# Reading nanobody mutations at the surface of Spo0A

A helical glutamate stood out in this site, with a proline, a leucine and a tyrosine from the starting nanobody gathered around it. It belongs to the target, Spo0A, the sporulation initiation factor of Clostridia. All structures and binding effects here were computed rather than measured, so they may be mistaken.

Target sequence: MKKQIDYACLIEMVAEMEGCSVAEIRQEIEKAMLDAMQNKDPSVQEHWKAMSPDGKIPTVEEVMQYLMKLMMDA

Starting nanobody: QVQLQESGGGLVQAGGSLRLSCTASGRPFILYNVGWFRQAPGKDREFVAAIDAATGSTDNAGSVKGRFTISRDNAKNTVYLQMNSLKPEDTAVYYCAAVRVFGKVRPGGYLYWGQGTQVTVSS

Predicted structure:
Amino acid sequence: MKKQIDYACLIEMVAEMEGCSVAEIRQEIEKAMLDAMQNKDPSVQEHWKAMSPDGKIPTVEEVMQYLMKLMMDA
Amino acid sequence: QVQLQESGGGLVQAGGSLRLSCTASGRPFILYNVGWFRQAPGKDREFVAAIDAATGSTDNAGSVKGRFTISRDNAKNTVYLQMNSLKPEDTAVYYCAAVRVFGKVRPGGYLYWGQGTQVTVSS
């Protein structure tokens, strides 16, 4: 795998690192997505548009992959 | 639940430095932005600094800009507040707080708070 991270494996790794279940990670990401949809801060809206360029609600996996890509590129 | 624990507070002379630490346990820390707030006796809690978990971007209140630096170590689940050129008016209880990465970065939006650590700057 070059630099692209399998999002399913990533969620499992984060769950192990944080000492919680995959279900808990998914729930926290869902809550973050709701926050992003309601947050009018321009930087948050730029992230949302990047995750949802066609206006569709991204999956939990897509959101996690996006966040980890940002952290790796920073 | 995210549990936050501050450390590093204490007594320091004006002009001195301290580094505060905020260590997190529990829920996925990498999904939270972390901020520092402070409250002096008889005053409202005020924003000090915050760091974005995803980008590493920081924001500082004008009163501490240039003197305080916030940083984040995801491997240690820890956020640091380096406080330089301390002044007596920086005397306060300093609180670490967390909000989900896309949540609002203001006092009313933070979900989890530490118990606070006292910083006292003598003249």

Numbering runs sequentially along each chain, with no antibody scheme. Every mutation was in the binder, and each mutant was built on and compared with the reference, meaning the best design up to that point.

## 1. R27→T/F102→M

The R27→T/F102→M mutant's predicted binding underperformed the starting design. In CDR1, R27 had formed a salt bridge with target E24, while F102 in CDR3 lay against target residues including A32, V44, M51 and L67. The mutant could not be placed reliably, and losing either the charge or the ring might have been responsible.

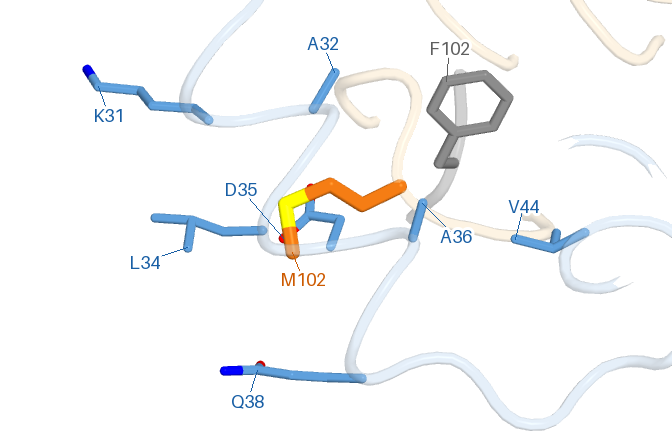
F102→M on the reference pose near target A32, A36 and V44, with the old side chain gray, the new one orange and target residues blue. These views use one predicted model apiece and draw its polar contacts as dashes; the text goes by what most predictions agree on, which may be fewer bonds.

## 2. I30→W/F102→Y

Relative to the reference, I30→W/F102→Y weakened the modelled association. I30 in CDR1 had rested against target M71. Tryptophan needs much more room, and tyrosine adds a hydroxyl to a ring in largely nonpolar surroundings. With no dependable structure, I could not separate the two.

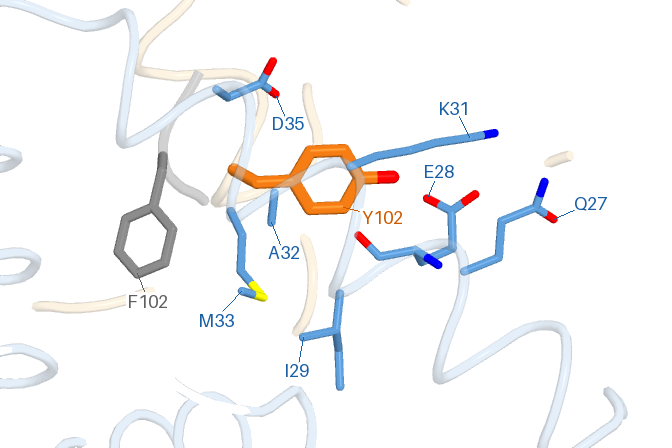
F102→Y overlaid on the reference pose, beside target I29, A32 and M33.

## 3. K104→R

My read on the prediction for K104→R: probably a loss in affinity. This CDR3 lysine had only grazed target Q38 and N39, and the arginine's position was uncertain. The positive charge was retained, so the contacts did not explain the drop.

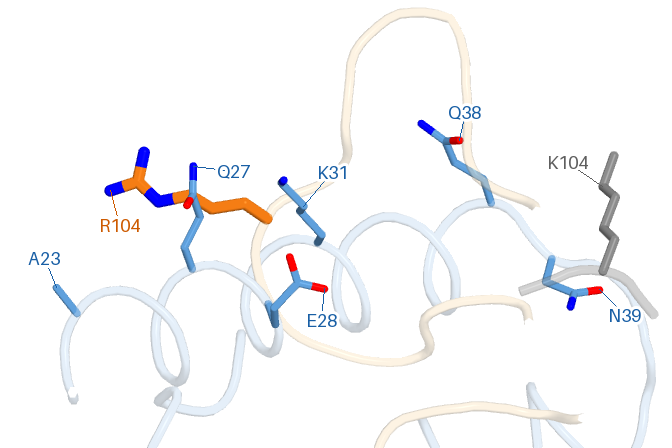
K104→R on the reference pose, with target K31, Q38 and N39.

## 4. P28→N

Introduced into the binder, P28→N compromised the predicted affinity. The CDR1 proline had nestled against target C20, I25 and E28, the glutamate mentioned at the outset. No clear binding mode emerged, but I suspect a polar amide was a poor neighbor for the nonpolar cysteine and isoleucine.

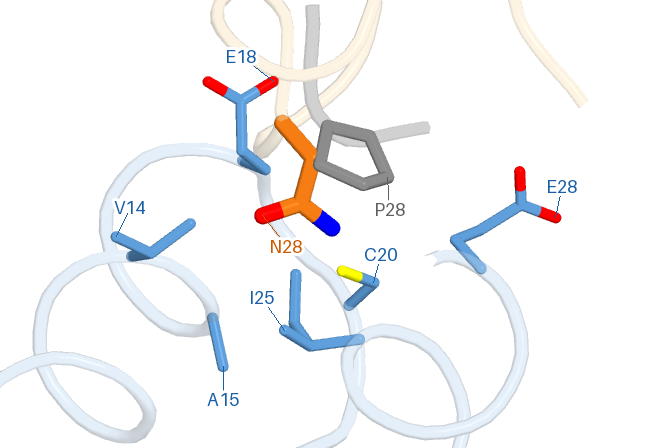
P28→N set into the reference pose, near target C20, I25 and E28.

## 5. I30→R/T55→M

The I30→R/T55→M mutant fell short of the reference in computed binding. I30 had leaned on target M71, whereas T55 in CDR2 just skimmed target H47, L70 and A74. Neither replacement could be located with confidence. A charge beside methionine may have been costly, as may a longer side chain in CDR2.

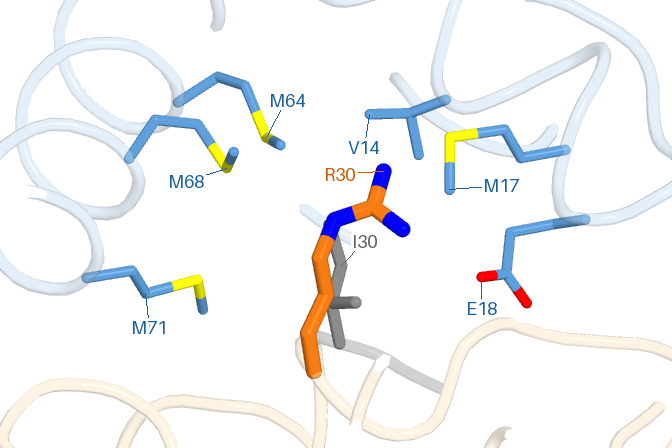
I30→R on the reference pose, among target V14, E18 and M71.

## 6. F29→W/G103→D

Compared with the reference, F29→W/G103→D loosened the predicted association. Both original residues had hydrogen-bonded through the backbone, F29 in CDR1 to target E18 and G103 in CDR3 to target N39. The new geometry was unresolved. Added bulk or the loss of glycine's flexibility could have disturbed those loops.

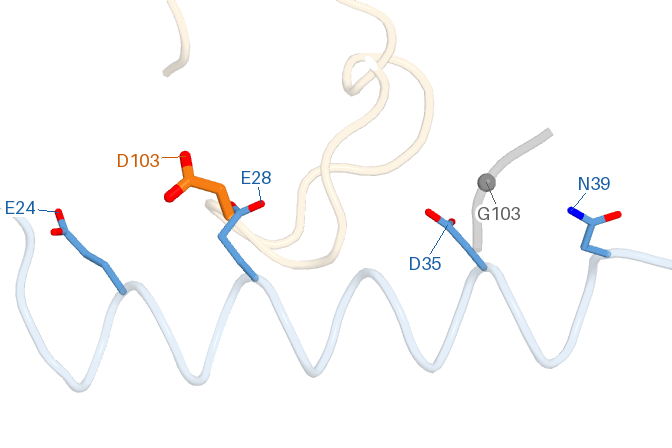
G103→D overlaid on the reference pose, with target D35 and N39.

## 7. K104→R/Y110→N

Here's how I read the prediction for K104→R/Y110→N: probably a gain in affinity. Where lysine had hardly reached the target, R104 formed a salt bridge with target D41. Elsewhere, binder T55 met target A74, and F102 gained target V63 while giving up D35, A36 and its backbone hydrogen bond to N39. Binder R100 also came near the like-charged target K31.

Position 110, also in CDR3, made no lasting target contact before or after. Since K104→R alone had fared worse, Y110→N apparently mattered, perhaps by changing how the loop sat, though it was never tried alone. This double mutant became the reference.

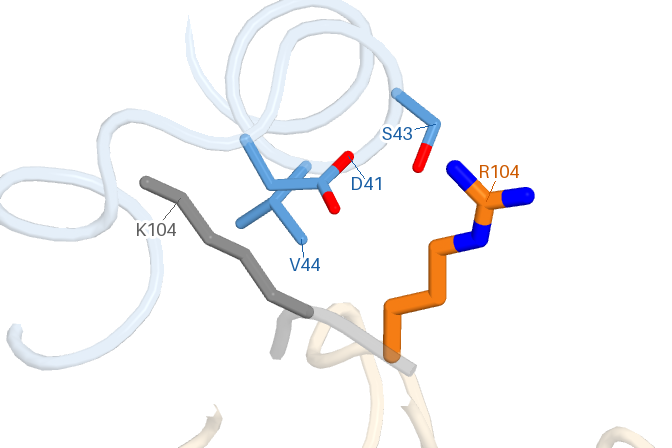
K104→R near target D41, S43 and V44, with the old binder laid onto the new pose.

## 8. L31→Y/R100→H

Built into the new reference, L31→Y/R100→H severely compromised the expected affinity. L31 in CDR1 had touched target E28 and I29, and R100 in CDR3 had formed salt bridges with target E28 and D35. No trustworthy complex emerged. Histidine, shorter and mostly neutral, would struggle to keep those bridges, though the bulkier tyrosine may also have hurt.

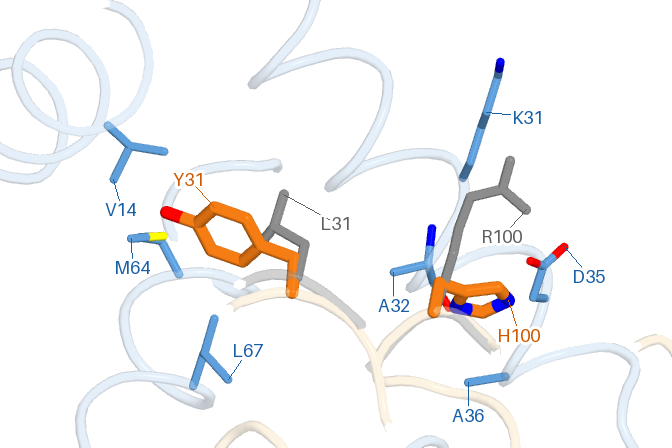
L31→Y/R100→H on the reference pose, with target V14, K31, D35 and L67.

## 9. T55→F

The T55→F mutant's predicted binding trailed the reference by a wide margin. T55 had sat against target L70 and A74. Those nonpolar neighbors might seem to invite phenylalanine, so my guess, lacking a reliable structure, is that the ring was too large for the space.

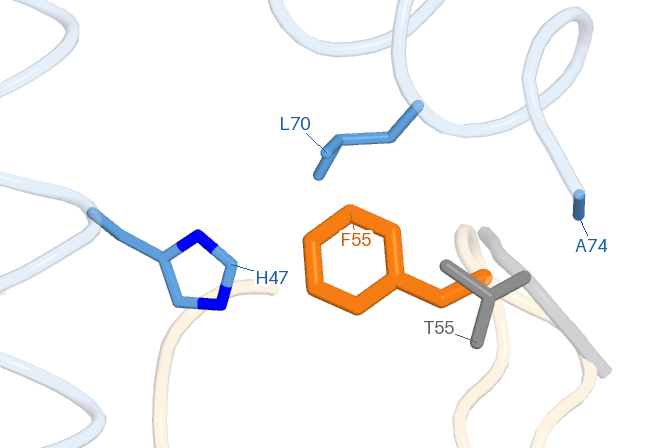
T55→F set into the reference pose, beside target H47, L70 and A74.

## 10. R100→E

Relative to the reference, R100→E greatly weakened the computed association. Besides pairing with target E28 and D35, arginine had lain along target K31 and A32. Glutamate's placement was uncertain, but repulsion from the acidic residues plausibly outweighed any attraction to the lysine.

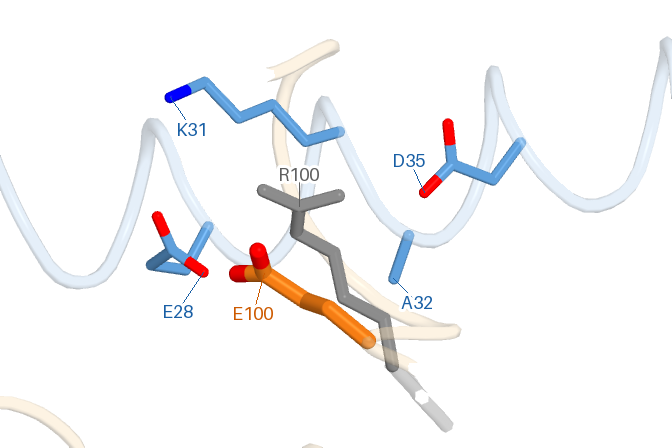
R100→E on the reference pose, with target E28, K31, A32 and D35.

## 11. V101→I/F102→Y

My take on V101→I/F102→Y: probably a large loss in predicted affinity. In CDR3, V101 had only brushed target A32, while F102 occupied a pocket lined by target A32, H47, M51, V63, Y66 and L67. The mutant gave no convincing arrangement. I suspected the added hydroxyl, but this pair could not isolate it.

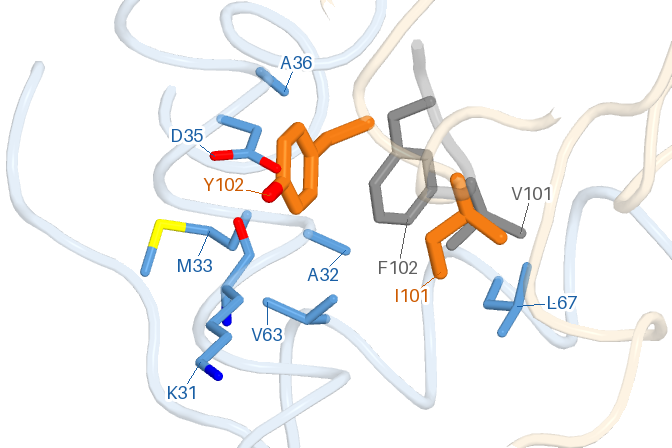
V101→I/F102→Y overlaid on the reference pose, near target A32, V63 and L67.

## 12. Y32→F/R104→H

With Y32→F/R104→H in the binder, modelled affinity dropped sharply. Y32 in CDR1 had hydrogen-bonded to target E28, and R104 had paired with target D41. The new contacts could not be established, but phenylalanine lacks the hydroxyl and histidine lacks arginine's reach and dependable charge. Either could have mattered.

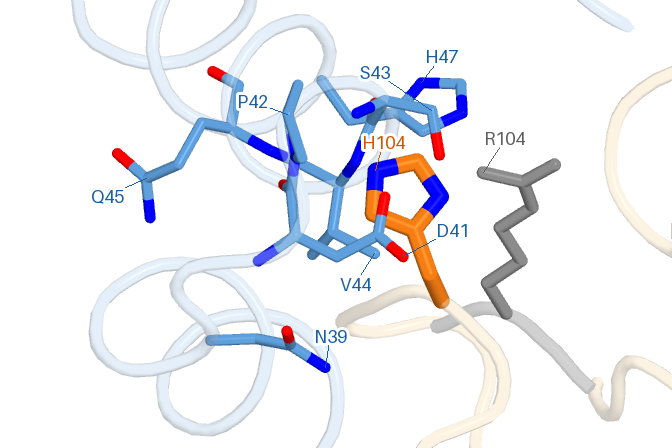
R104→H on the reference pose, near target N39, D41 and S43.

## 13. R100→N

The R100→N mutant heavily underperformed the reference in predicted binding. No firm structure was available, but a short, neutral amide cannot replace salt bridges to target E28 and D35. Taken with R100→E, this suggested that losing arginine was costly even without reversing the charge.

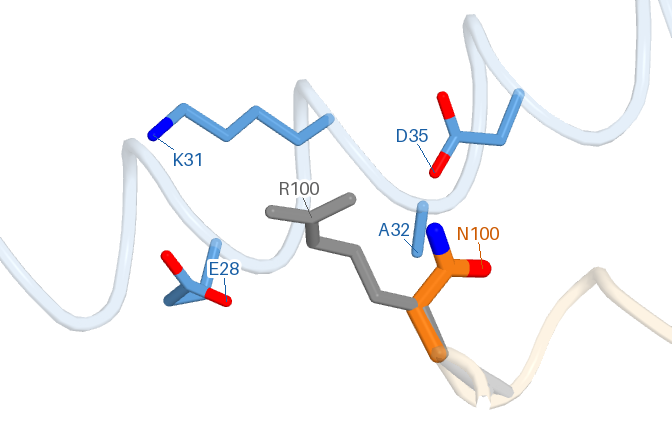
R100→N set into the reference pose, beside target E28, K31 and D35.

## 14. R27→K/F102→I

Against the reference, R27→K/F102→I left the modelled association much weaker. R27 had by then been salt-bridged to target E28, close to the positive target K31, and F102 had sat in its pocket by target M51 and L67. The mutant's orientation remained unclear. Keeping charge at one position and hydrophobicity at the other was apparently insufficient, perhaps because both shapes changed.

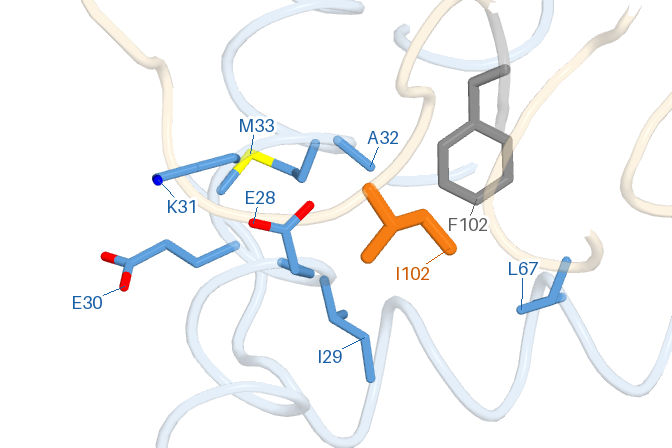
F102→I on the reference pose, with target I29, A32, M33 and L67.

## 15. V101→Y

My reading of the prediction for V101→Y: probably a steep loss in affinity. Valine had made only glancing contact with target A32, and tyrosine had no well-defined placement, so the contacts explained little. A large ring might have crowded the interface or displaced the neighboring binder F102.

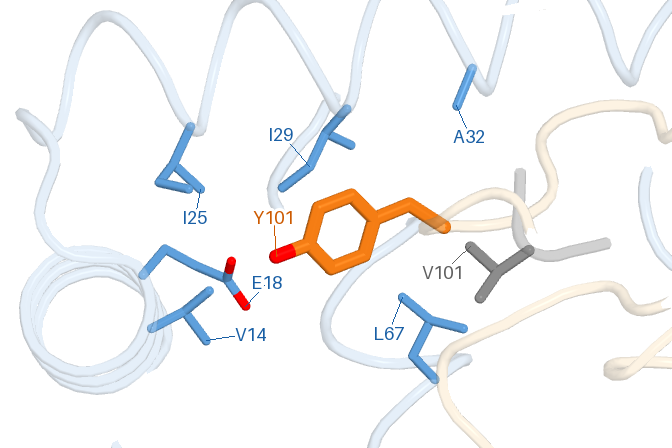
V101→Y with target I25, I29, A32 and L67.

## 16. F102→Y

Introduced alone, F102→Y gave a far lower predicted affinity. The only addition was a hydroxyl on the ring that had been enclosed by target A32, H47, M51, V63, Y66 and L67. Although the mutant could not be positioned securely, I inferred that the pocket lacked either the room or a hydrogen-bond partner for it.

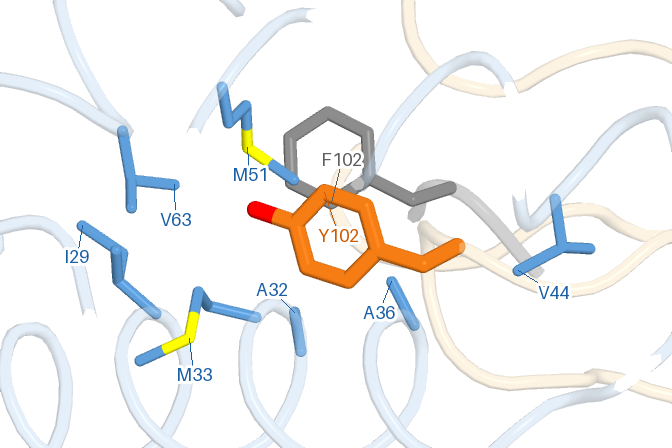
F102→Y overlaid on the reference pose, among target A32, M33, M51 and V63.

## 17. A54→K

The A54→K mutant's computed binding fell far below the reference. The small methyl group of A54 in CDR2 had been tucked against target L70. Lysine's contacts were undetermined, but a long, charged side chain probably suited that close nonpolar approach poorly.

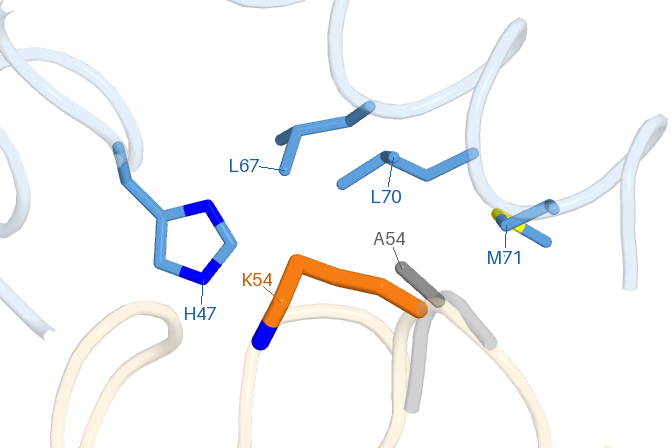
A54→K beside target H47, L67, L70 and M71.

## 18. P28→A

Relative to the reference, P28→A greatly strengthened the predicted association. Proline had contacted target E18, C20, I25 and E28, whereas alanine kept only E28. Binder F102 regained target A36, and binder R27 no longer lay against target E28 or near the like-charged K31.

The smaller footprint did not itself explain the gain. Removing proline's ring may have let CDR1 settle more comfortably, without the polar amide that asparagine had brought. The mutation was kept.

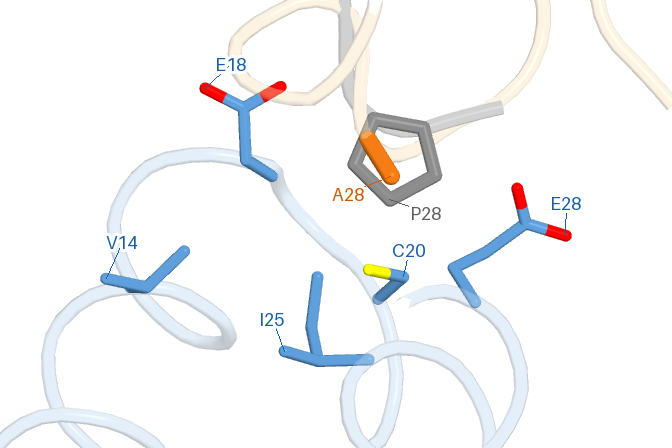
P28→A with target E18, C20, I25 and E28.

## What this target wants from a binder

The best design overall carried P28→A/K104→R/Y110→N. Its predicted binding ranked far above the start, and its interface was modelled with confidence.

Final sequence: QVQLQESGGGLVQAGGSLRLSCTASGRAFILYNVGWFRQAPGKDREFVAAIDAATGSTDNAGSVKGRFTISRDNAKNTVYLQMNSLKPEDTAVYYCAAVRVFGRVRPGGNLYWGQGTQVTVSS

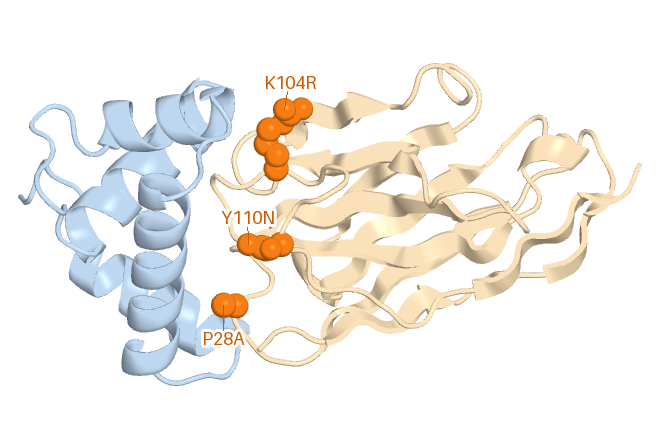
The whole final complex, with the target pale blue, the binder pale orange and side chains that differ from the start as orange spheres.

The predictions favored phenylalanine at binder position 102, in the mostly hydrophobic pocket formed by target A32, M33, A36, H47, M51, V63, Y66, L67 and L70. Around it, binder arginines met target carboxylates: R27 with E24, R100 with E28 and D35, and both R104 and R106 with D41. R104 was favored only alongside N110.

In CDR1, the preferred design had alanine at 28, which joined L31 and the hydrogen-bonding Y32 around target E28, while F29 kept a backbone hydrogen bond to target E18. Compact side chains were favored at binder A54, T55 and V101, against target L70, A74 and L67 respectively.

The single mutants argued against tyrosine at binder position 102, glutamate or asparagine at 100, asparagine at 28, and large replacements at 54, 55 or 101. Mutations tested only in pairs remained harder to judge.